A lone histidine, set in a loop beside an aspartate, marks the patch of Hyphomicrobiales ketosteroid isomerase explored here. The binder is a nanobody with three binding loops, CDR1 to CDR3. All structures and binding changes are computed predictions, not laboratory measurements.

Target sequence: MDLRRRLRDLCDAFNAHDIDLIMTYFAEDCILEMPRGQHPWGSRFEGKTKVREALASRFQGLPDVAYNNAEHFVDEASGTGISRWFLMGTSVNGTKTEVQGCDLYTFRNGKVIRKDSYWKIVE

Starting binder: QVQLQESGGGLVQAGGSLRLSCTTSGFTSGINVLSWFRQAPGEEREFVGAISRRGGDTYYADSVKGRFTISRDNAKNTFYLQMNSLKTEDTAVYYCAARARLRDSNTLSHYWGQGTQVTVSS

Predicted structure:
Amino acid sequence: MDLRRRLRDLCDAFNAHDIDLIMTYFAEDCILEMPRGQHPWGSRFEGKTKVREALASRFQGLPDVAYNNAEHFVDEASGTGISRWFLMGTSVNGTKTEVQGCDLYTFRNGKVIRKDSYWKIVE
Amino acid sequence: QVQLQESGGGLVQAGGSLRLSCTTSGFTSGINVLSWFRQAPGEEREFVGAISRRGGDTYYADSVKGRFTISRDNAKNTFYLQMNSLKTEDTAVYYCAARARLRDSNTLSHYWGQGTQVTVSS
Repeated sequence: MDLRRRLRDLCDAFNAHDIDLIMTYFAEDCILEMPRGQHPWGSRFEGKTKVREALASRFQGLPDVAYNNAEHFVDEASGTGISRWFLMGTSVNGTKTEVQGCDLYTFRNGKVIRKDSYWKIVE
Repeated sequence: QVQLQESGGGLVQAGGSLRLSCTTSGFTSGINVLSWFRQAPGEEREFVGAISRRGGDTYYADSVKGRFTISRDNAKNTFYLQMNSLKTEDTAVYYCAARARLRDSNTLSHYWGQGTQVTVSS
């Protein structure tokens, strides 16, 4: 199974908000870096349990979030990839969010060991 | 052609219960997320809760958590909003909305029902 297909399937799992399915793509020692936080790298979550909790909180904050028009780029030799998409969602307080962003992925044996997320800044 | 139709609204006394239904049709690729929103006169539309495609993950606004429950019946293509311990501030038009892909579109759009009125009297 190639990495580009795996990224497409993972994006579909995110769009279904299926946390159980999403986490099957991640290694036990995975790292998630969110686009916002107190550090130059945003917020970092280590291990499958903390990554699950962080991703679940995204769905809690944007319960109808969709990652639209996704494009996927991979380098099979290095086990890296990028998913670029247009995020749309409604926050729990009714505010609409529309932002272009991307995720940088590192794979090991077909599993995600790092997901590093970036959003454009909308002012 | 996709459709969502809410039903089950009406007049209920504070402290009472009501169950809303959202019957769906035409979503051949499935519904990724089903959400309930509500809108009181002069207010912005407010998120109430959502249920994911698999039906295992539900999400609720703080104002309704513990009182409202979303469920589904796949055989009937119907989603439910069970509303318990209703308060006068729950008075609103309630809408169901589906996040879904139309045919071969690469876009998951929101499709809205027509709404059903819930009025909670003191």

Numbering is sequential along each chain and follows no antibody scheme. Each trial makes two swaps in the incumbent, the best binder so far.

## Trial 1: Positions 52 and 108

Are serine 52 to glycine and leucine 108 to isoleucine likely to make the binder stickier?

Result: Yes, likely stickier, and both swaps carry forward. The starting binder has no reliable placement on the target. Now Ile108 in CDR3 rests against target Asn15 and Ala66, and its backbone hydrogen-bonds to target Asn68. Gly52 in CDR2 only grazes target Ala16, though either swap could be responsible.

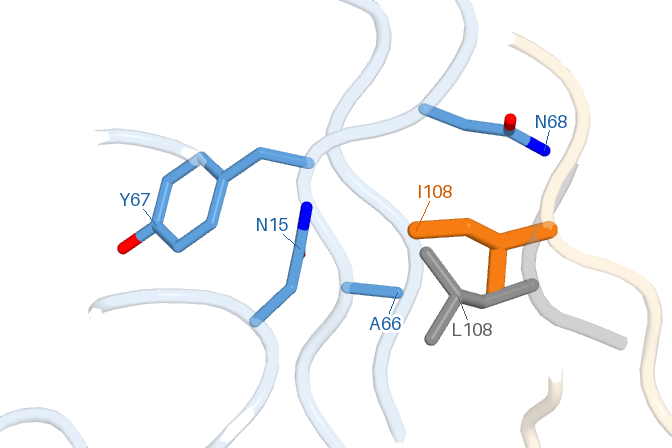
Leucine 108 to isoleucine, old side chain gray and new orange, with target Asn15, Ala66, Tyr67 and Asn68 in blue. Each close-up shows one of several predicted models, with close polar atoms joined by dashes; only those that persist from model to model count as bonds in the text.

## Trial 2: Positions 32 and 110

Would asparagine 32 to phenylalanine and histidine 110 to tyrosine strengthen the grip?

Result: Yes, predicted binding strengthens, and both join the incumbent. In CDR1, Asn32 touches only target Asn15, whereas Phe32 covers Asp12, Asn15 and Ala16 along a target helix. In CDR3, Tyr110 turns a glancing contact with target Asp64 into packing and a hydrogen bond. The broad ring and the hydroxyl may both help.

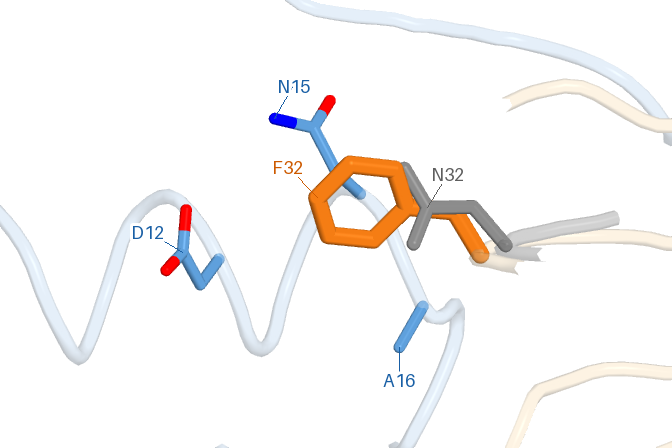
Asparagine 32 to phenylalanine, beside target Asp12, Asn15 and Ala16.

## Trial 3: Positions 101 and 110

Do arginine 101 to lysine and tyrosine 110 to tryptophan damage the interface?

Result: Yes, binding likely suffers badly, and no dependable pose remains. The incumbent's Arg101 in CDR3 forms a salt bridge with target Asp12. Lysine keeps the charge but not arginine's forked tip, while tryptophan lacks the hydroxyl that tyrosine can offer target Asp64. Either loss may matter.

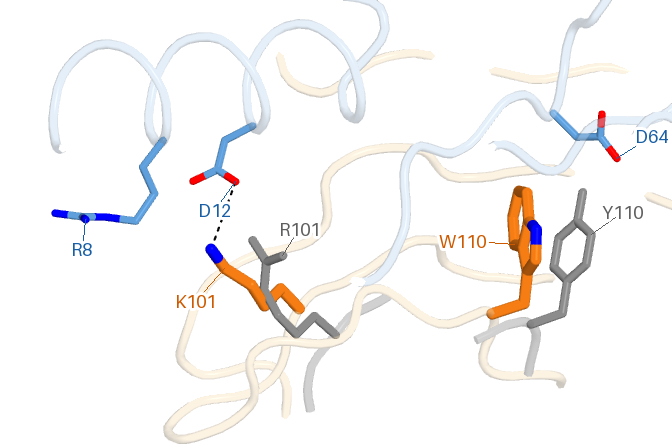
Arginine 101 to lysine and tyrosine 110 to tryptophan, with target Arg8, Asp12 and Asp64.

## Trial 4: Positions 52 and 106

Are glycine 52 to serine and asparagine 106 to serine likely to make the binder stickier?

Result: No, likely far less sticky, with its placement uncertain. Asn106 in CDR3 pairs backbones with target Asn69 and hydrogen-bonds to the backbone of target Ala70. Serine may be too short for the second bond, and restoring a side chain at 52 may hinder CDR2.

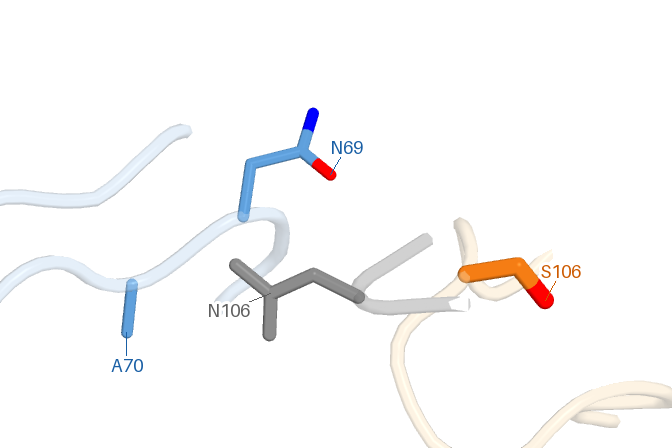
Asparagine 106 to serine, near target Asn69 and Ala70.

## Trial 5: Positions 53 and 108

Would arginine 53 to tryptophan and isoleucine 108 to leucine tighten the hold?

Result: No, the modelled hold weakens sharply, leaving no trustworthy pose. Arg53 in CDR2 lies against target Ala16, their backbones hydrogen-bonded, and tryptophan brings a rigid ring there. Leucine branches farther from the backbone than isoleucine, so it may fit less well against target Asn15, Ala66 and Asn68.

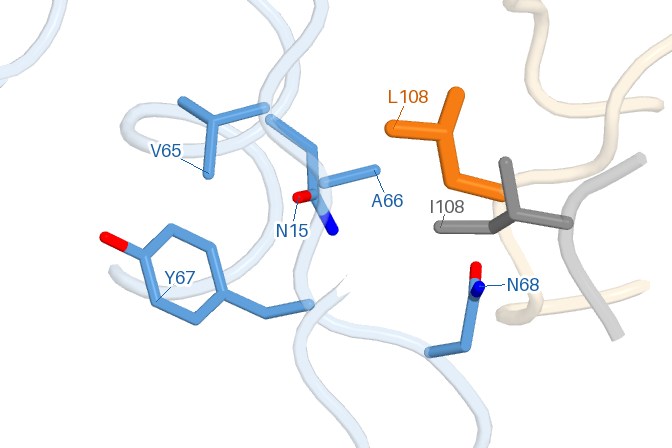
Isoleucine 108 to leucine, among target Asn15, Val65, Ala66, Tyr67 and Asn68.

## Trial 6: Positions 32 and 110

Do phenylalanine 32 to serine and tyrosine 110 to arginine harm the interface?

Result: Yes, binding likely suffers greatly, and the binder finds no clear position. Serine probably cannot cover the target helix as phenylalanine does. Arginine could in principle pair with target Asp64 in tyrosine's place, but offering an opposite charge does not rescue this variant.

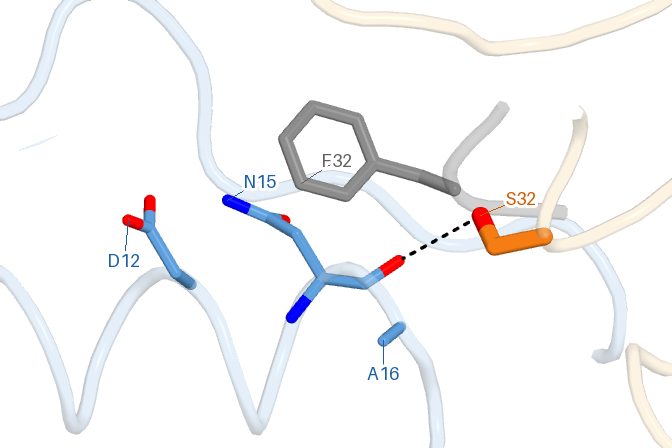
Phenylalanine 32 to serine, with target Asp12, Asn15 and Ala16.

## Trial 7: Positions 33 and 99

Are valine 33 to leucine and arginine 99 to phenylalanine likely to add stickiness?

Result: No, the binder is likely much less sticky, without a convincing pose. Arg99 in CDR3 holds target Asp64 through a salt bridge and a hydrogen bond to its backbone, and a phenyl ring can supply neither. Leucine also adds bulk where Val33 in CDR1 meets target His17.

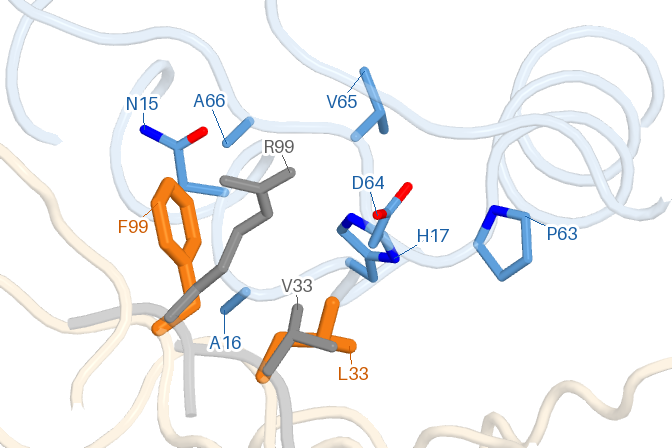
Arginine 99 to phenylalanine and valine 33 to leucine, near target His17, Asp64 and Ala66.

## Trial 8: Positions 33 and 54

Would valine 33 to serine and arginine 54 to tyrosine strengthen the grip?

Result: No, the predicted grip is far weaker and the placement unreliable. Arg54 in CDR2 forms a salt bridge with target Asp18, which neutral tyrosine cannot replace. Serine offers target His17 less nonpolar surface than valine, so both swaps may contribute.

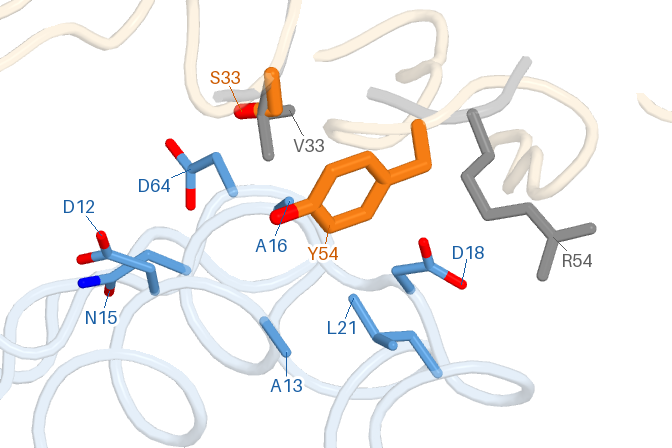
Arginine 54 to tyrosine and valine 33 to serine, laid onto the earlier pose near target Ala16, Asp18, Leu21 and Asp64.

## Trial 9: Positions 32 and 108

Do phenylalanine 32 to asparagine and isoleucine 108 to leucine damage the interface?

Result: Yes, binding likely suffers severely. Both swaps restore starting residues where the incumbent presses on target Asn15, perhaps loosening that shared patch. The retained binder residues Gly52 and Tyr110 are not enough to keep a credible pose.

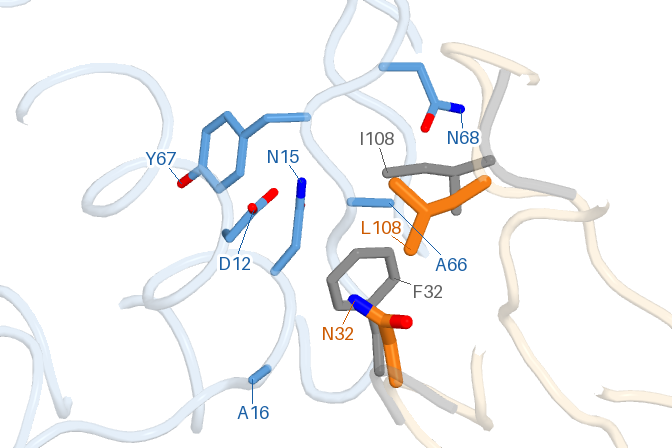
Isoleucine 108 to leucine and phenylalanine 32 to asparagine, with target Asp12, Asn15, Ala16, Ala66 and Asn68.

## Trial 10: Positions 33 and 106

Are valine 33 to tyrosine and asparagine 106 to serine likely to make the binder stickier?

Result: No, likely less sticky, and it sits differently. Tyr33 trades valine's contact with target His17 for target Met88 and a hydrogen bond to target Asp64. Ser106 loses the bonds to target Asn69 and Ala70 and merely brushes His17. The new contacts apparently do not repay the lost ones.

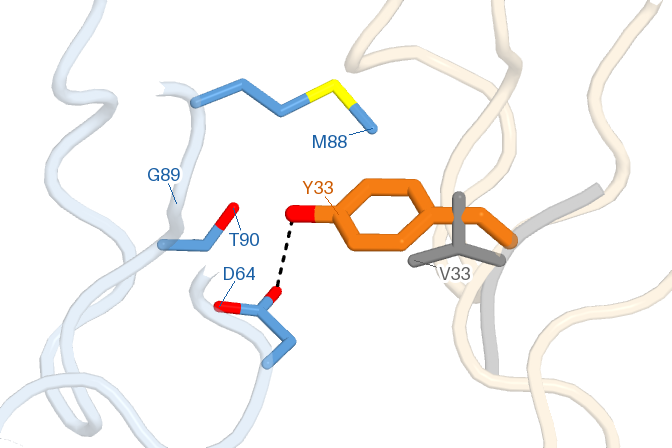
Valine 33 to tyrosine, with the old binder laid onto the new pose near target Asp64, Met88, Gly89 and Thr90.

## Trial 11: Positions 102 and 105

Would leucine 102 to arginine and serine 105 to glycine firm up the grip?

Result: Yes, predicted binding strengthens, making this the incumbent. Neither CDR3 position touches the target steadily, before or after, so direct contacts do not explain the gain. Elsewhere, binder Asp57 no longer lies as close to target Asp18, which may ease repulsion.

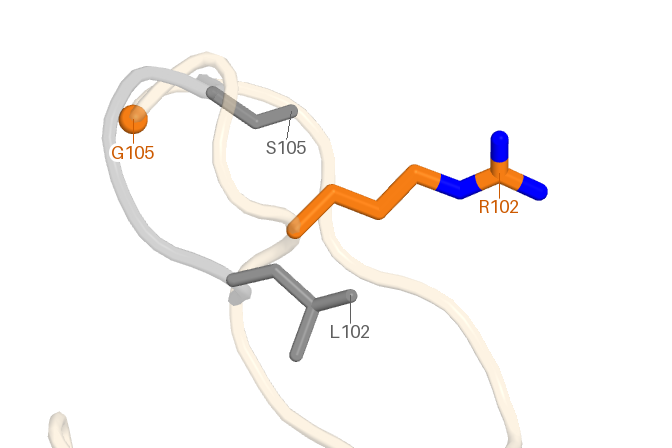
Leucine 102 to arginine and serine 105 to glycine, with no target residue near enough to draw.

## Trial 12: Positions 33 and 101

Do valine 33 to glutamate and arginine 101 to glutamate hurt the interface?

Result: Yes, binding likely suffers heavily, and the pose becomes doubtful. Glu101 replaces the salt bridge to target Asp12 with probable repulsion. Glu33 puts a charge where valine lies against target His17, a plausible further cost on this acidic surface.

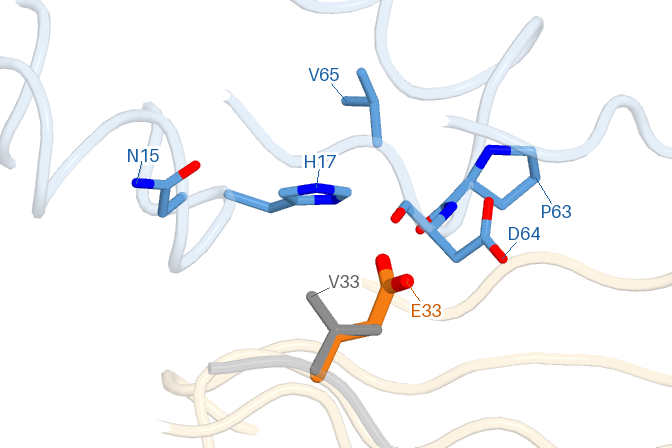
Valine 33 to glutamate, laid onto the earlier pose beside target Asn15, His17, Pro63 and Asp64.

## Trial 13: Positions 54 and 108

Are arginine 54 to tyrosine and isoleucine 108 to leucine likely to increase stickiness?

Result: No, the binder is likely far less sticky, with no secure placement. Tyrosine forfeits this incumbent's salt bridges to target Asp18 and Asp20, and leucine reshapes the side chain facing target Asn15 and Asn68. Every design with Leu108 lacks a reliable pose, which casts suspicion on it, although that swap never comes alone.

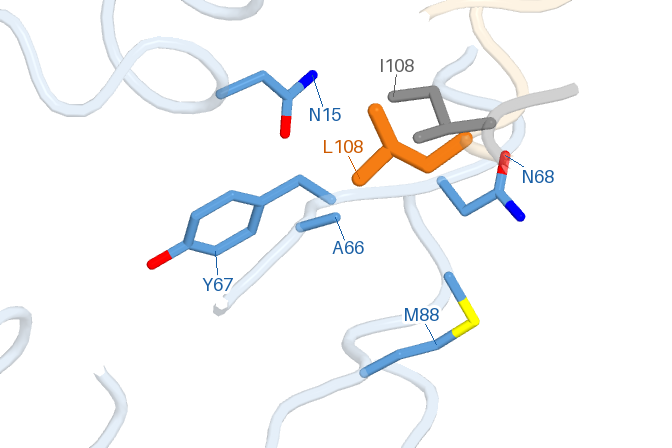
Isoleucine 108 to leucine, laid onto the earlier pose with target Asn15, Ala66, Tyr67, Asn68 and Met88.

## Trial 14: Positions 57 and 59

Would aspartate 57 to asparagine and tyrosine 59 to valine strengthen the grip?

Result: Yes, modelled binding strengthens, and both CDR2 swaps carry forward. Asp57 only skims target His17 and Asp18, whereas Asn57 settles against His17, perhaps because Asp18 does not repel a neutral amide. Val59 keeps tyrosine's contacts with target Gln60 and Pro63 but gives up target Phe59.

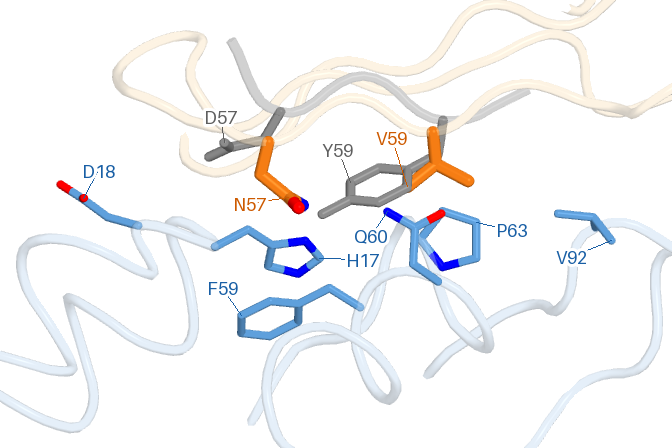
Tyrosine 59 to valine and aspartate 57 to asparagine, with target His17, Asp18, Phe59, Gln60 and Pro63.

## Trial 15: Positions 53 and 59

Do arginine 53 to phenylalanine and valine 59 to asparagine damage the interface?

Result: Yes, binding likely suffers badly, and no firm pose emerges. Polar asparagine may suit the nonpolar ring of target Pro63 less well than valine. Phenylalanine also removes a positive charge beside target Ala16, and the two effects cannot be separated.

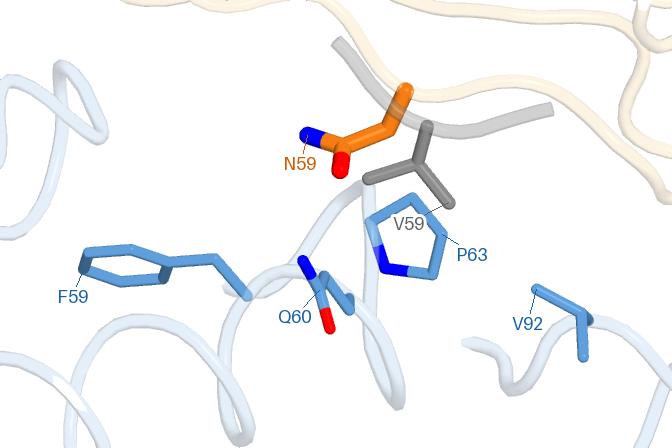
Valine 59 to asparagine, near target Phe59, Gln60, Pro63 and Val92.

## Trial 16: Positions 53 and 54

Are arginine 53 to tryptophan and arginine 54 to serine likely to make the binder stickier?

Result: No, likely less sticky. Ser54 loses the salt bridge to target Asp18, and binder Arg101 approaches the like-charged target Arg8, both plausible costs. Trp53 keeps the packing and backbone bond with target Ala16, hinting that tryptophan alone does not explain the lost pose in trial 5.

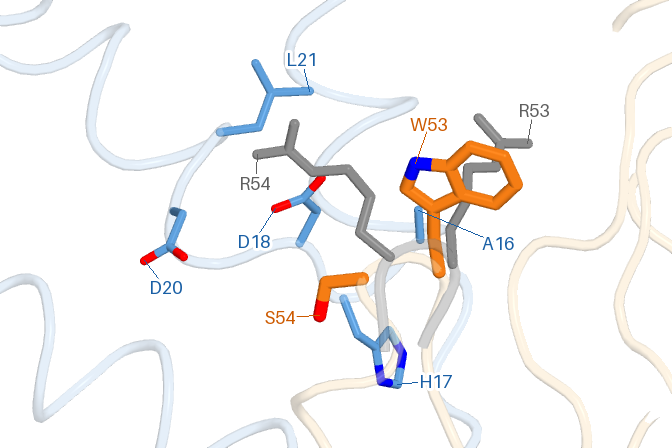
Arginine 54 to serine and arginine 53 to tryptophan, with target Ala16, His17, Asp18, Asp20 and Leu21.

## What this target wants

The best design comes from trial 14 and is predicted to bind far better than the start. It carries the swaps to Phe32, Gly52, Asn57, Val59, Arg102, Gly105, Ile108 and Tyr110.

Final binder: QVQLQESGGGLVQAGGSLRLSCTTSGFTSGIFVLSWFRQAPGEEREFVGAIGRRGGNTVYADSVKGRFTISRDNAKNTFYLQMNSLKTEDTAVYYCAARARRRDGNTISYYWGQGTQVTVSS

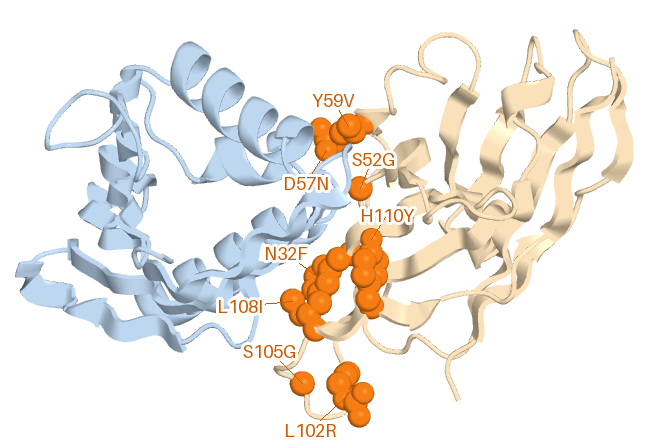
The whole final complex, target pale blue and binder pale orange, with side chains that differ from the start as orange spheres.

The predictions favor arginines facing the target's aspartates: binder Arg54 at Asp18, Arg101 at Asp12, and Arg99, joined by Tyr110, at Asp64. They also favor well-fitted nonpolar side chains: Phe32 over the target helix, Ile108 against target Asn15, Ala66 and Asn68, Val33 on target His17, and Val59 on target Pro63, which the binder's Phe47 and Ala50 also touch. Neutral Asn57 appears to suit target His17, while binder Arg53 and Asn106 pair backbones with target Ala16 and Asn69.

The predictions disfavor acidic residues facing this site, removing the salt-bridging arginines, and shrinking binder position 32 or 106. Even mild swaps, such as isoleucine 108 to leucine, deserve caution. Because the swaps come in pairs, each single-position preference remains an inference.